# Editing a minibinder against a MoaF-like domain

The target was a MoaF-like domain-containing protein from Comamonadaceae.

Target sequence: MNDDKTLPPFAGRTFEVRYGETMTALNIYAADGQTMRYEVTAGPFKGATAEVRYQAEALGPGLYALSWQEADQGTVVHVDDFEGGHSRSYYTTAGHDFVRMAGTLREVAAA

Starting binder sequence: MEDIRVRYEGRNYRILEMEEMPKEYVLQGKRAFKFIAEDEDGQRYKGILIKSKDNSYSIQEDSLEPIN

In silico complex, binder last:
Amino acid sequence: MNDDKTLPPFAGRTFEVRYGETMTALNIYAADGQTMRYEVTAGPFKGATAEVRYQAEALGPGLYALSWQEADQGTVVHVDDFEGGHSRSYYTTAGHDFVRMAGTLREVAAA
Amino acid sequence: MEDIRVRYEGRNYRILEMEEMPKEYVLQGKRAFKFIAEDEDGQRYKGILIKSKDNSYSIQEDSLEPIN
Repeated sequence: MNDDKTLPPFAGRTFEVRYGETMTALNIYAADGQTMRYEVTAGPFKGATAEVRYQAEALGPGLYALSWQEADQGTVVHVDDFEGGHSRSYYTTAGHDFVRMAGTLREVAAA
Repeated sequence: MEDIRVRYEGRNYRILEMEEMPKEYVLQGKRAFKFIAEDEDGQRYKGILIKSKDNSYSIQEDSLEPIN
């Protein structure tokens, strides 16, 4: 119901996603509602970062489809339930691997 | 196995064994491997090796552990 304010409710906020043993990351959403920086904090790619421009579509209360393209042209879609605390990631690499991950989503670094 | 040598924190390591981690371990064109290596002094280590899309190898920060 707040979609007529034009910013997603997660703009300016930081969330931790944890996909089992594969990866834990911080998703840092800029206040502009258009950019997100992620930092991998656990797993083999710990220390990896990127800044992406995402598009978000509300699917229901607190539930969003987020999509972006990595610098190498890989594509990412998340289905993120910010109220239920769940995240699903669908990642197609530039090399045509297709990776699906599911895990938890929780807010951190509260304002 | 290929003759792979990696510099890490000022020391050289010769990769003795490596095994690719499961397929979900990919990010930004990189793939991850578990490895065993030997440093310049003959000390053995285990850790995580990252293969980048340019085919270069690096030791993942904080993954290196000595073994007996």

All structures and binding effects here were computed, and only experiments could confirm them.

## Trial 1: proline in place of Lys53

With proline in place of its Lys53, the binder was predicted to bind more tightly, and the edit was kept. The loop lysine had only grazed target Asp72, and proline made no lasting target contact. The contacts did not explain the gain, though proline may have stiffened the loop.

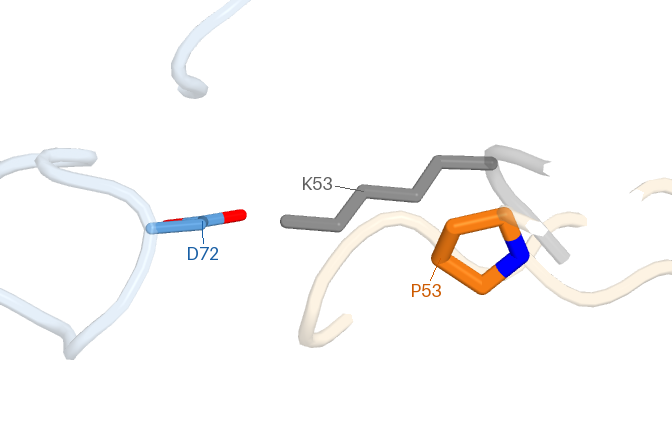
Proline (orange) in place of binder Lys53 (gray), with target Asp72 (blue). These views use one predicted model apiece and draw its polar contacts as dashes; some don't hold up in repeat predictions, and the text doesn't count them.

## Trial 2: phenylalanine in place of Leu27, methionine in place of Arg31

The calculation strongly disfavored this pair. Binder Leu27 had rested against target Met23 and Phe45, while Arg31 had formed a salt bridge with target Asp97. The variant could not be placed reliably, so crowding by the ring and loss of the charge were only possible explanations.

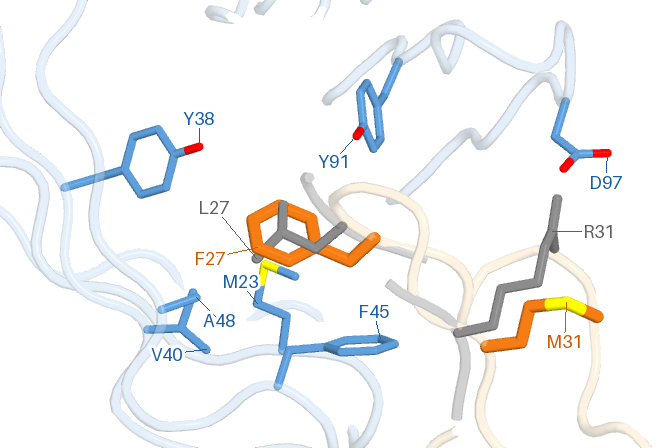
Phenylalanine and methionine at binder positions 27 and 31, with target Met23, Phe45 and Asp97.

## Trial 3: isoleucine in place of Val26, methionine in place of Leu27

Predicted binding was greatly reduced. On the target, isoleucine kept valine's contact with Thr93 but traded Tyr91 for Asp97. Methionine retained target Met23 and Phe45 and also reached Tyr38, Val40 and Ala48. These broader contacts did not account for the loss, although either larger side chain might have strained a closely fitted loop.

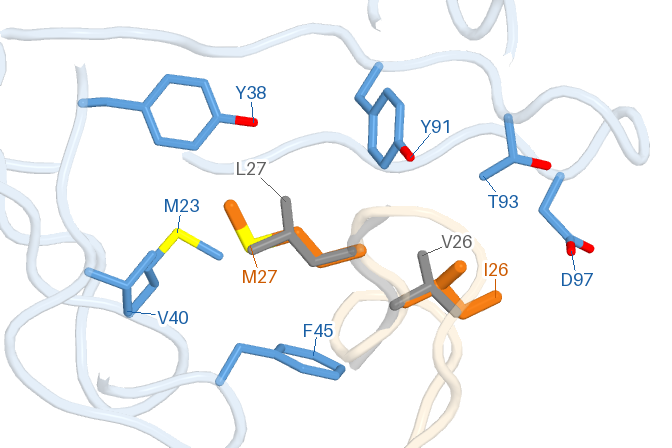
Isoleucine and methionine at binder positions 26 and 27, with target Met23, Phe45, Tyr91 and Thr93.

## Trial 4: leucine in place of Ile67

Predicted binding was essentially unchanged, and the binder kept Ile67. Neither side chain made steady contact with the target from this loop near the chain's end.

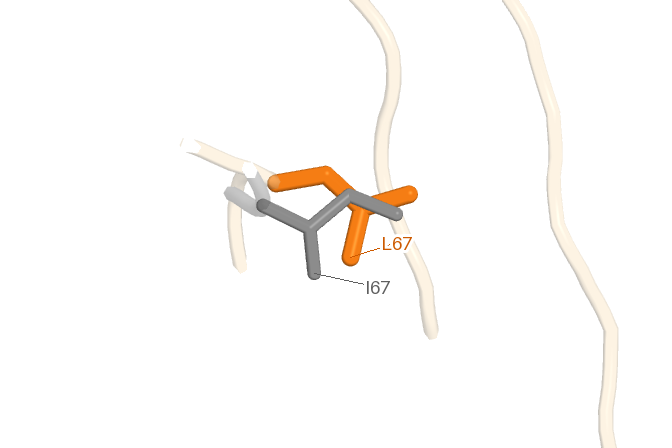
Leucine in place of binder Ile67, with no target residue nearby.

## Trial 5: alanine in place of Arg31, threonine in place of Ile48

This variant was predicted to bind more weakly than the best design so far. Alanine gave up the salt bridge to target Asp97 and merely brushed target Phe45. Threonine, like isoleucine before it, grazed target Pro44. The lost charge pair seemed the likelier cause, but this trial did not separate the edits.

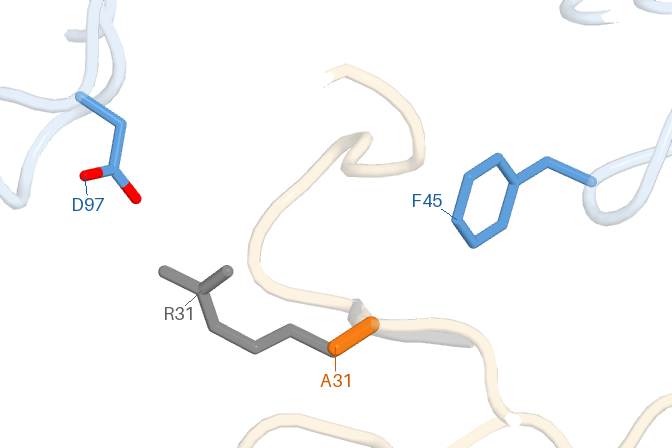
Alanine in place of binder Arg31, with target Phe45 and Asp97.

## Trial 6: phenylalanine in place of Tyr25, histidine in place of Lys30

These edits were heavily disfavored by the calculation. Binder Tyr25 had lain against target Thr22 and Pro44, and binder Lys30 against target Phe45. No dependable pose emerged for the variant. Losing either the tyrosine hydroxyl or lysine's flexible, charged chain could have mattered.

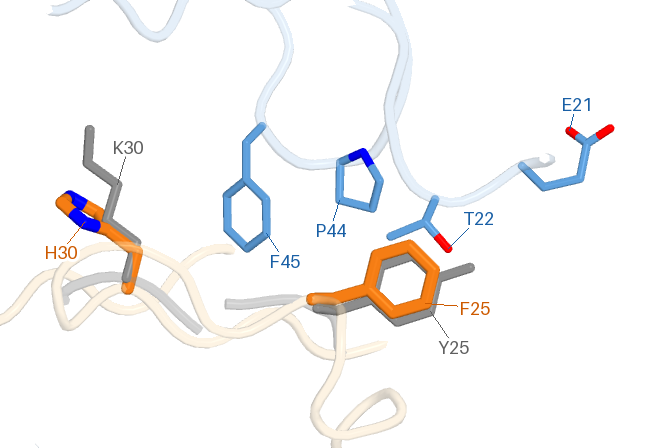
Phenylalanine and histidine at binder positions 25 and 30, overlaid on the earlier pose, with target Thr22, Pro44 and Phe45.

## Trial 7: isoleucine in place of Leu27

Isoleucine alone sharply reduced predicted binding. Leucine had fitted against target Met23 and Phe45, whereas its isomer left the binder's placement uncertain. Isoleucine is similarly hydrophobic but branches closer to the backbone, suggesting that this position depended on shape. The earlier losses with phenylalanine and methionine were consistent with that reading.

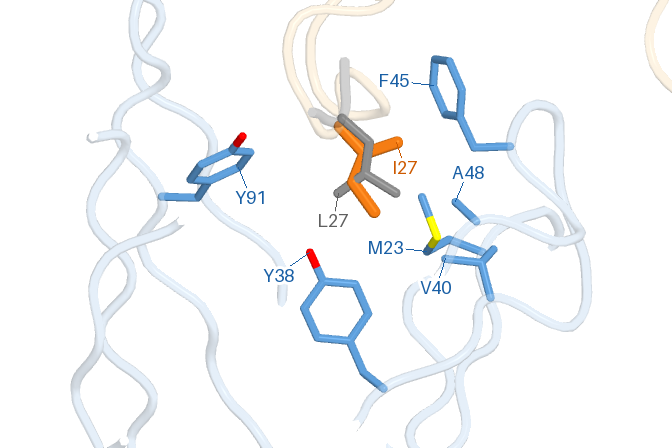
Isoleucine in place of binder Leu27, with target Met23, Tyr38 and Phe45.

## Trial 8: methionine in place of Arg31

With methionine as the only edit, the binder was predicted to bind more weakly. The salt bridge to target Asp97 gave way to a glancing contact with target Phe45. Alanine had shown the same pattern in its paired trial, so a long side chain apparently could not substitute for the positive charge.

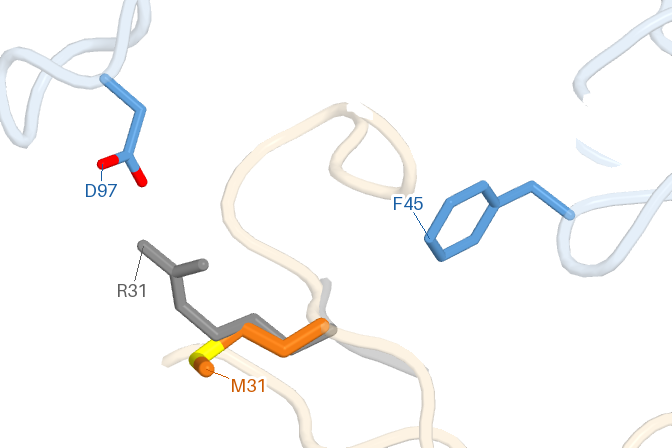
Methionine in place of binder Arg31, with target Phe45 and Asp97.

## Trial 9: asparagine in place of Gln28

The calculation disfavored the shorter amide. Binder Gln28 had hydrogen-bonded to target Tyr38, to the backbone of target Thr49 and, through its own backbone, to target Tyr91. Asparagine kept both tyrosine bonds and touched target Glu70 but lost the Thr49 bond, probably because it lacked the reach.

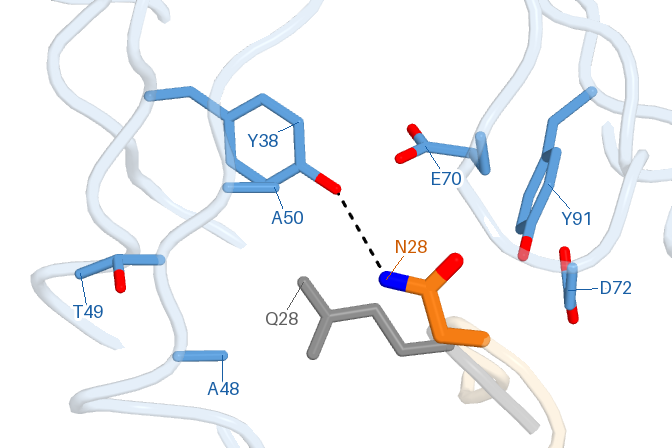
Asparagine in place of binder Gln28, with target Tyr38, Thr49, Glu70 and Tyr91.

## Trial 10: glutamate in place of Tyr25, isoleucine in place of Asp62

Predicted binding fell steeply. The tyrosine had covered target Thr22 and Pro44, while the aspartate had only skimmed target Lys46. Replacing an aromatic ring with a charge looked the more disruptive change, but with paired edits and no reliable pose, the cause stayed open.

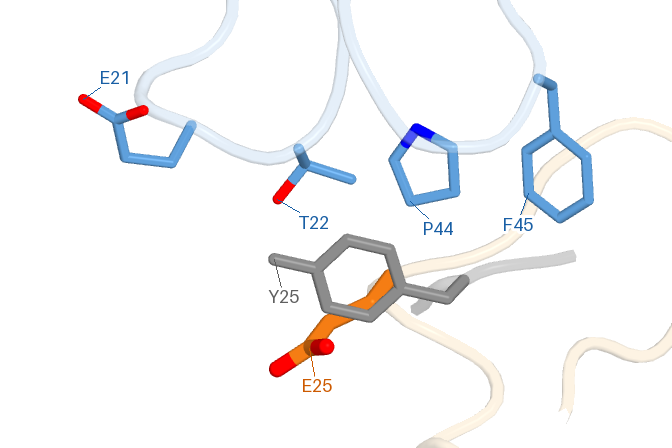
Glutamate in place of binder Tyr25, overlaid on the earlier pose, with target Glu21, Thr22 and Pro44.

## Trial 11: proline in place of Ala32

This proline variant was predicted to bind far more weakly. Alanine had sat against target Pro44 and Phe45, and no trustworthy pose remained after the edit. Position 32 lay in a binder strand, which proline could have distorted through its constrained backbone and missing amide hydrogen.

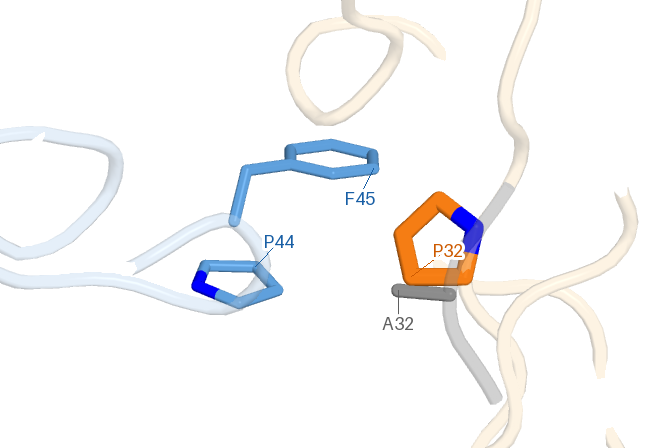
Proline in place of binder Ala32, with target Pro44 and Phe45.

## Trial 12: alanine in place of Gln60

Predicted binding improved, and Ala60 joined Pro53 in the best design so far. Both glutamine and alanine leaned on target Pro44 from this loop. A methyl group may have supplied enough packing without holding a flexible, polar side chain against the nonpolar ring.

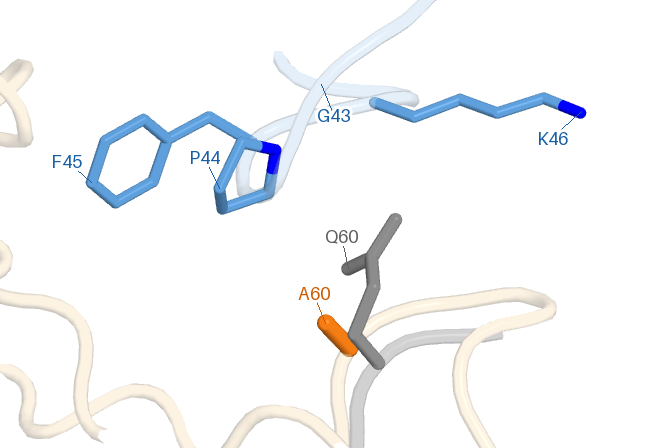
Alanine in place of binder Gln60, with target Gly43, Pro44, Phe45 and Lys46.

## Trial 13: leucine in place of Lys23, glutamate in place of Tyr25

The pair was strongly disfavored by the calculation. Binder Lys23 had scarcely reached target Val99, while binder Tyr25 had pressed against target Thr22 and Pro44. The new pose was uncertain. Suspicion fell on the glutamate, shared with trial 10, though it again came with another edit.

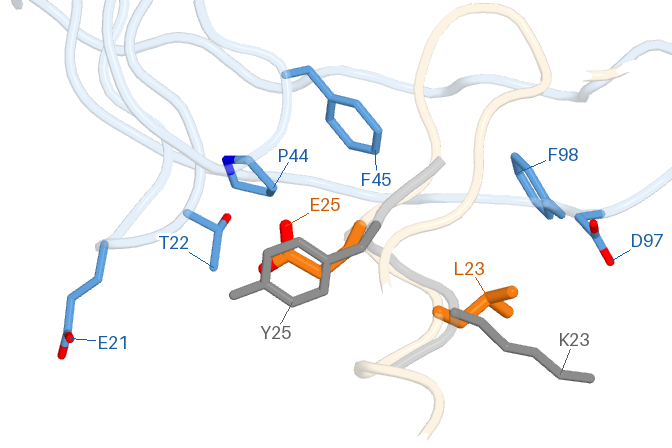
Leucine and glutamate at binder positions 23 and 25, with target Thr22, Pro44, Asp97 and Phe98.

## Trial 14: tyrosine in place of Lys34, isoleucine in place of Glu61

The calculation favored these edits, and both were carried forward. Binder strand position 34 had no persistent target contact before or after. In the loop, glutamate had just brushed target Lys46 and Gly47, whereas isoleucine settled against Lys46, plausibly along its hydrocarbon stem. That packing may have helped, but neither edit was tested alone.

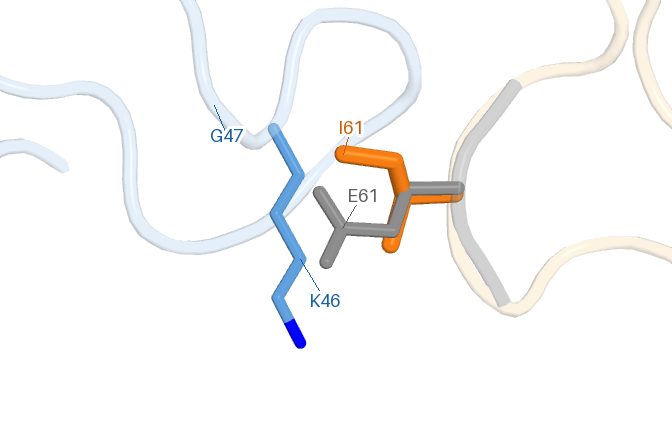
Isoleucine in place of binder Glu61, with target Lys46 and Gly47.

## Trial 15: glutamate in place of Tyr25

Glutamate by itself greatly reduced predicted binding. Without the ring that had met target Thr22 and Pro44, the binder had no dependable pose. A carboxylate was probably a poor substitute on this packing surface, and this edit could have sufficed for the losses in trials 10 and 13.

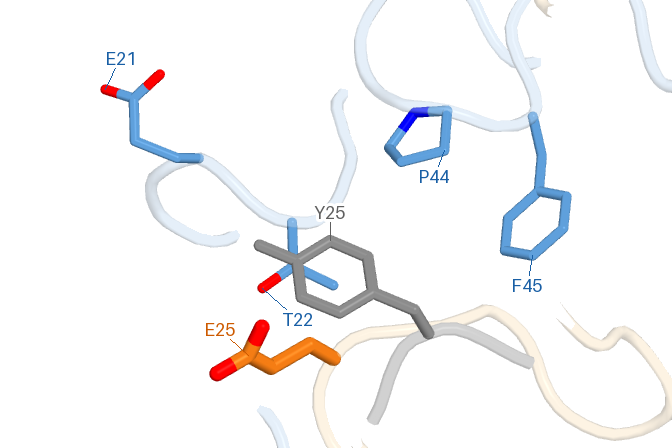
Glutamate in place of binder Tyr25, overlaid on the earlier pose, with target Glu21, Thr22 and Pro44.

## Trial 16: leucine in place of Ile67

Repeated on the updated binder, this edit left predicted binding about the same and was not kept. Once more, neither residue steadily engaged the target.

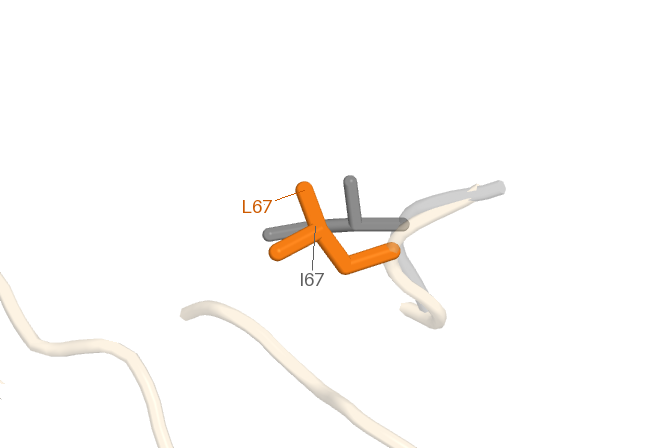
Leucine in place of binder Ile67, with no target residue close enough to show.

## Trial 17: isoleucine in place of Tyr25, phenylalanine in place of Leu27

The variant was predicted to bind much more weakly. Isoleucine kept target Thr22 and Pro44 and added Phe45. Phenylalanine retained target Phe45 but exchanged Met23 for Tyr38 and Ala48. Nearby, binder Gln28 lost its hydrogen bond to the target's Thr49 backbone and gained one to target Glu70. Together, the edits may have shifted the loop out of its preferred fit.

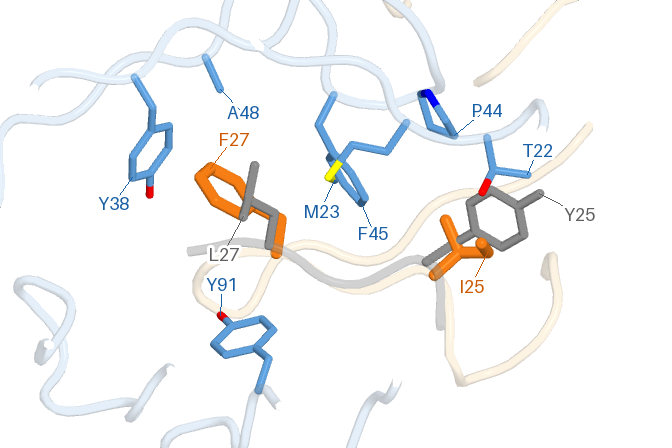
Isoleucine and phenylalanine at binder positions 25 and 27, with target Thr22, Met23, Tyr38, Pro44 and Phe45.

## Trial 18: isoleucine in place of Phe35, asparagine in place of Ala60

Predicted binding dropped sharply. Asparagine replaced alanine's packing against target Pro44 with a hydrogen bond to that residue's backbone. Meanwhile, binder Ile50 lost contact with target Pro44, and binder Ile61 with target Lys46. Strand position 35 had no steady target contact with either side chain, so the cause could have been a disturbed binder fold, the new amide or both.

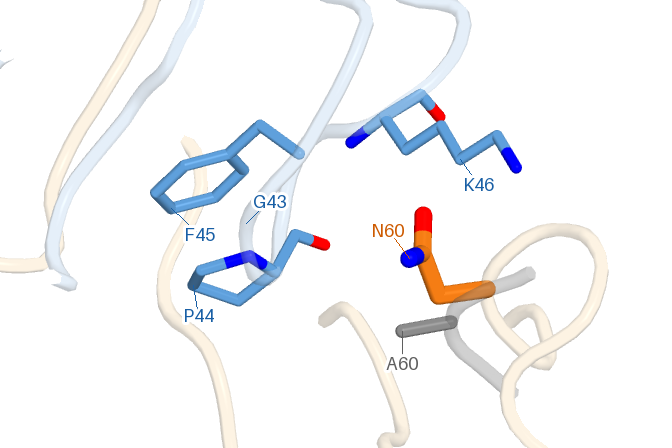
Asparagine in place of binder Ala60, with target Pro44 and Lys46.

## The final design and what the predictions favor

The best design overall came from trial 14 and was predicted to bind far more tightly than the start. It carried proline in place of Lys53, alanine in place of Gln60, tyrosine in place of Lys34 and isoleucine in place of Glu61.

Final binder sequence: MEDIRVRYEGRNYRILEMEEMPKEYVLQGKRAFYFIAEDEDGQRYKGILIKSPDNSYSIAIDSLEPIN

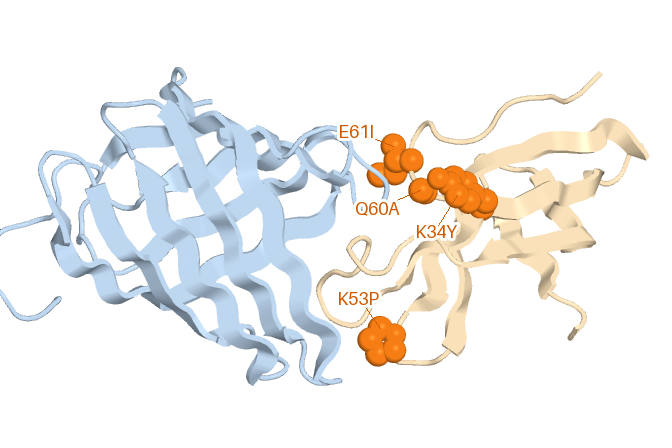
The final complex, with the target pale blue, the binder pale orange and the changed side chains as orange spheres.

The predictions favored preserving the binder's main contact loop: aromatic Tyr25 against target Thr22 and Pro44, the particular shape of Leu27 against target Met23 and Phe45, and the long amide of Gln28 reaching target Tyr38 and the Thr49 backbone. They also favored a positive charge at binder position 31, opposite target Asp97. Binder Val26 met target Thr93, and binder Lys30, Ile48 and Ile50 covered the target's Pro44 and Phe45 patch, though none was edited alone.

The gains came outside that loop, with proline at binder position 53, small, nonpolar alanine at 60, and Tyr34 and Ile61 together. In the final model, target Lys46 both packed against binder Ile61 and formed a salt bridge with binder Asp62.

In the binder, the predictions argued against glutamate at 25, reshaping Leu27, shortening Gln28, removing the charge at 31 and putting proline in the strand at 32. Added contacts alone were no assurance of tighter predicted binding.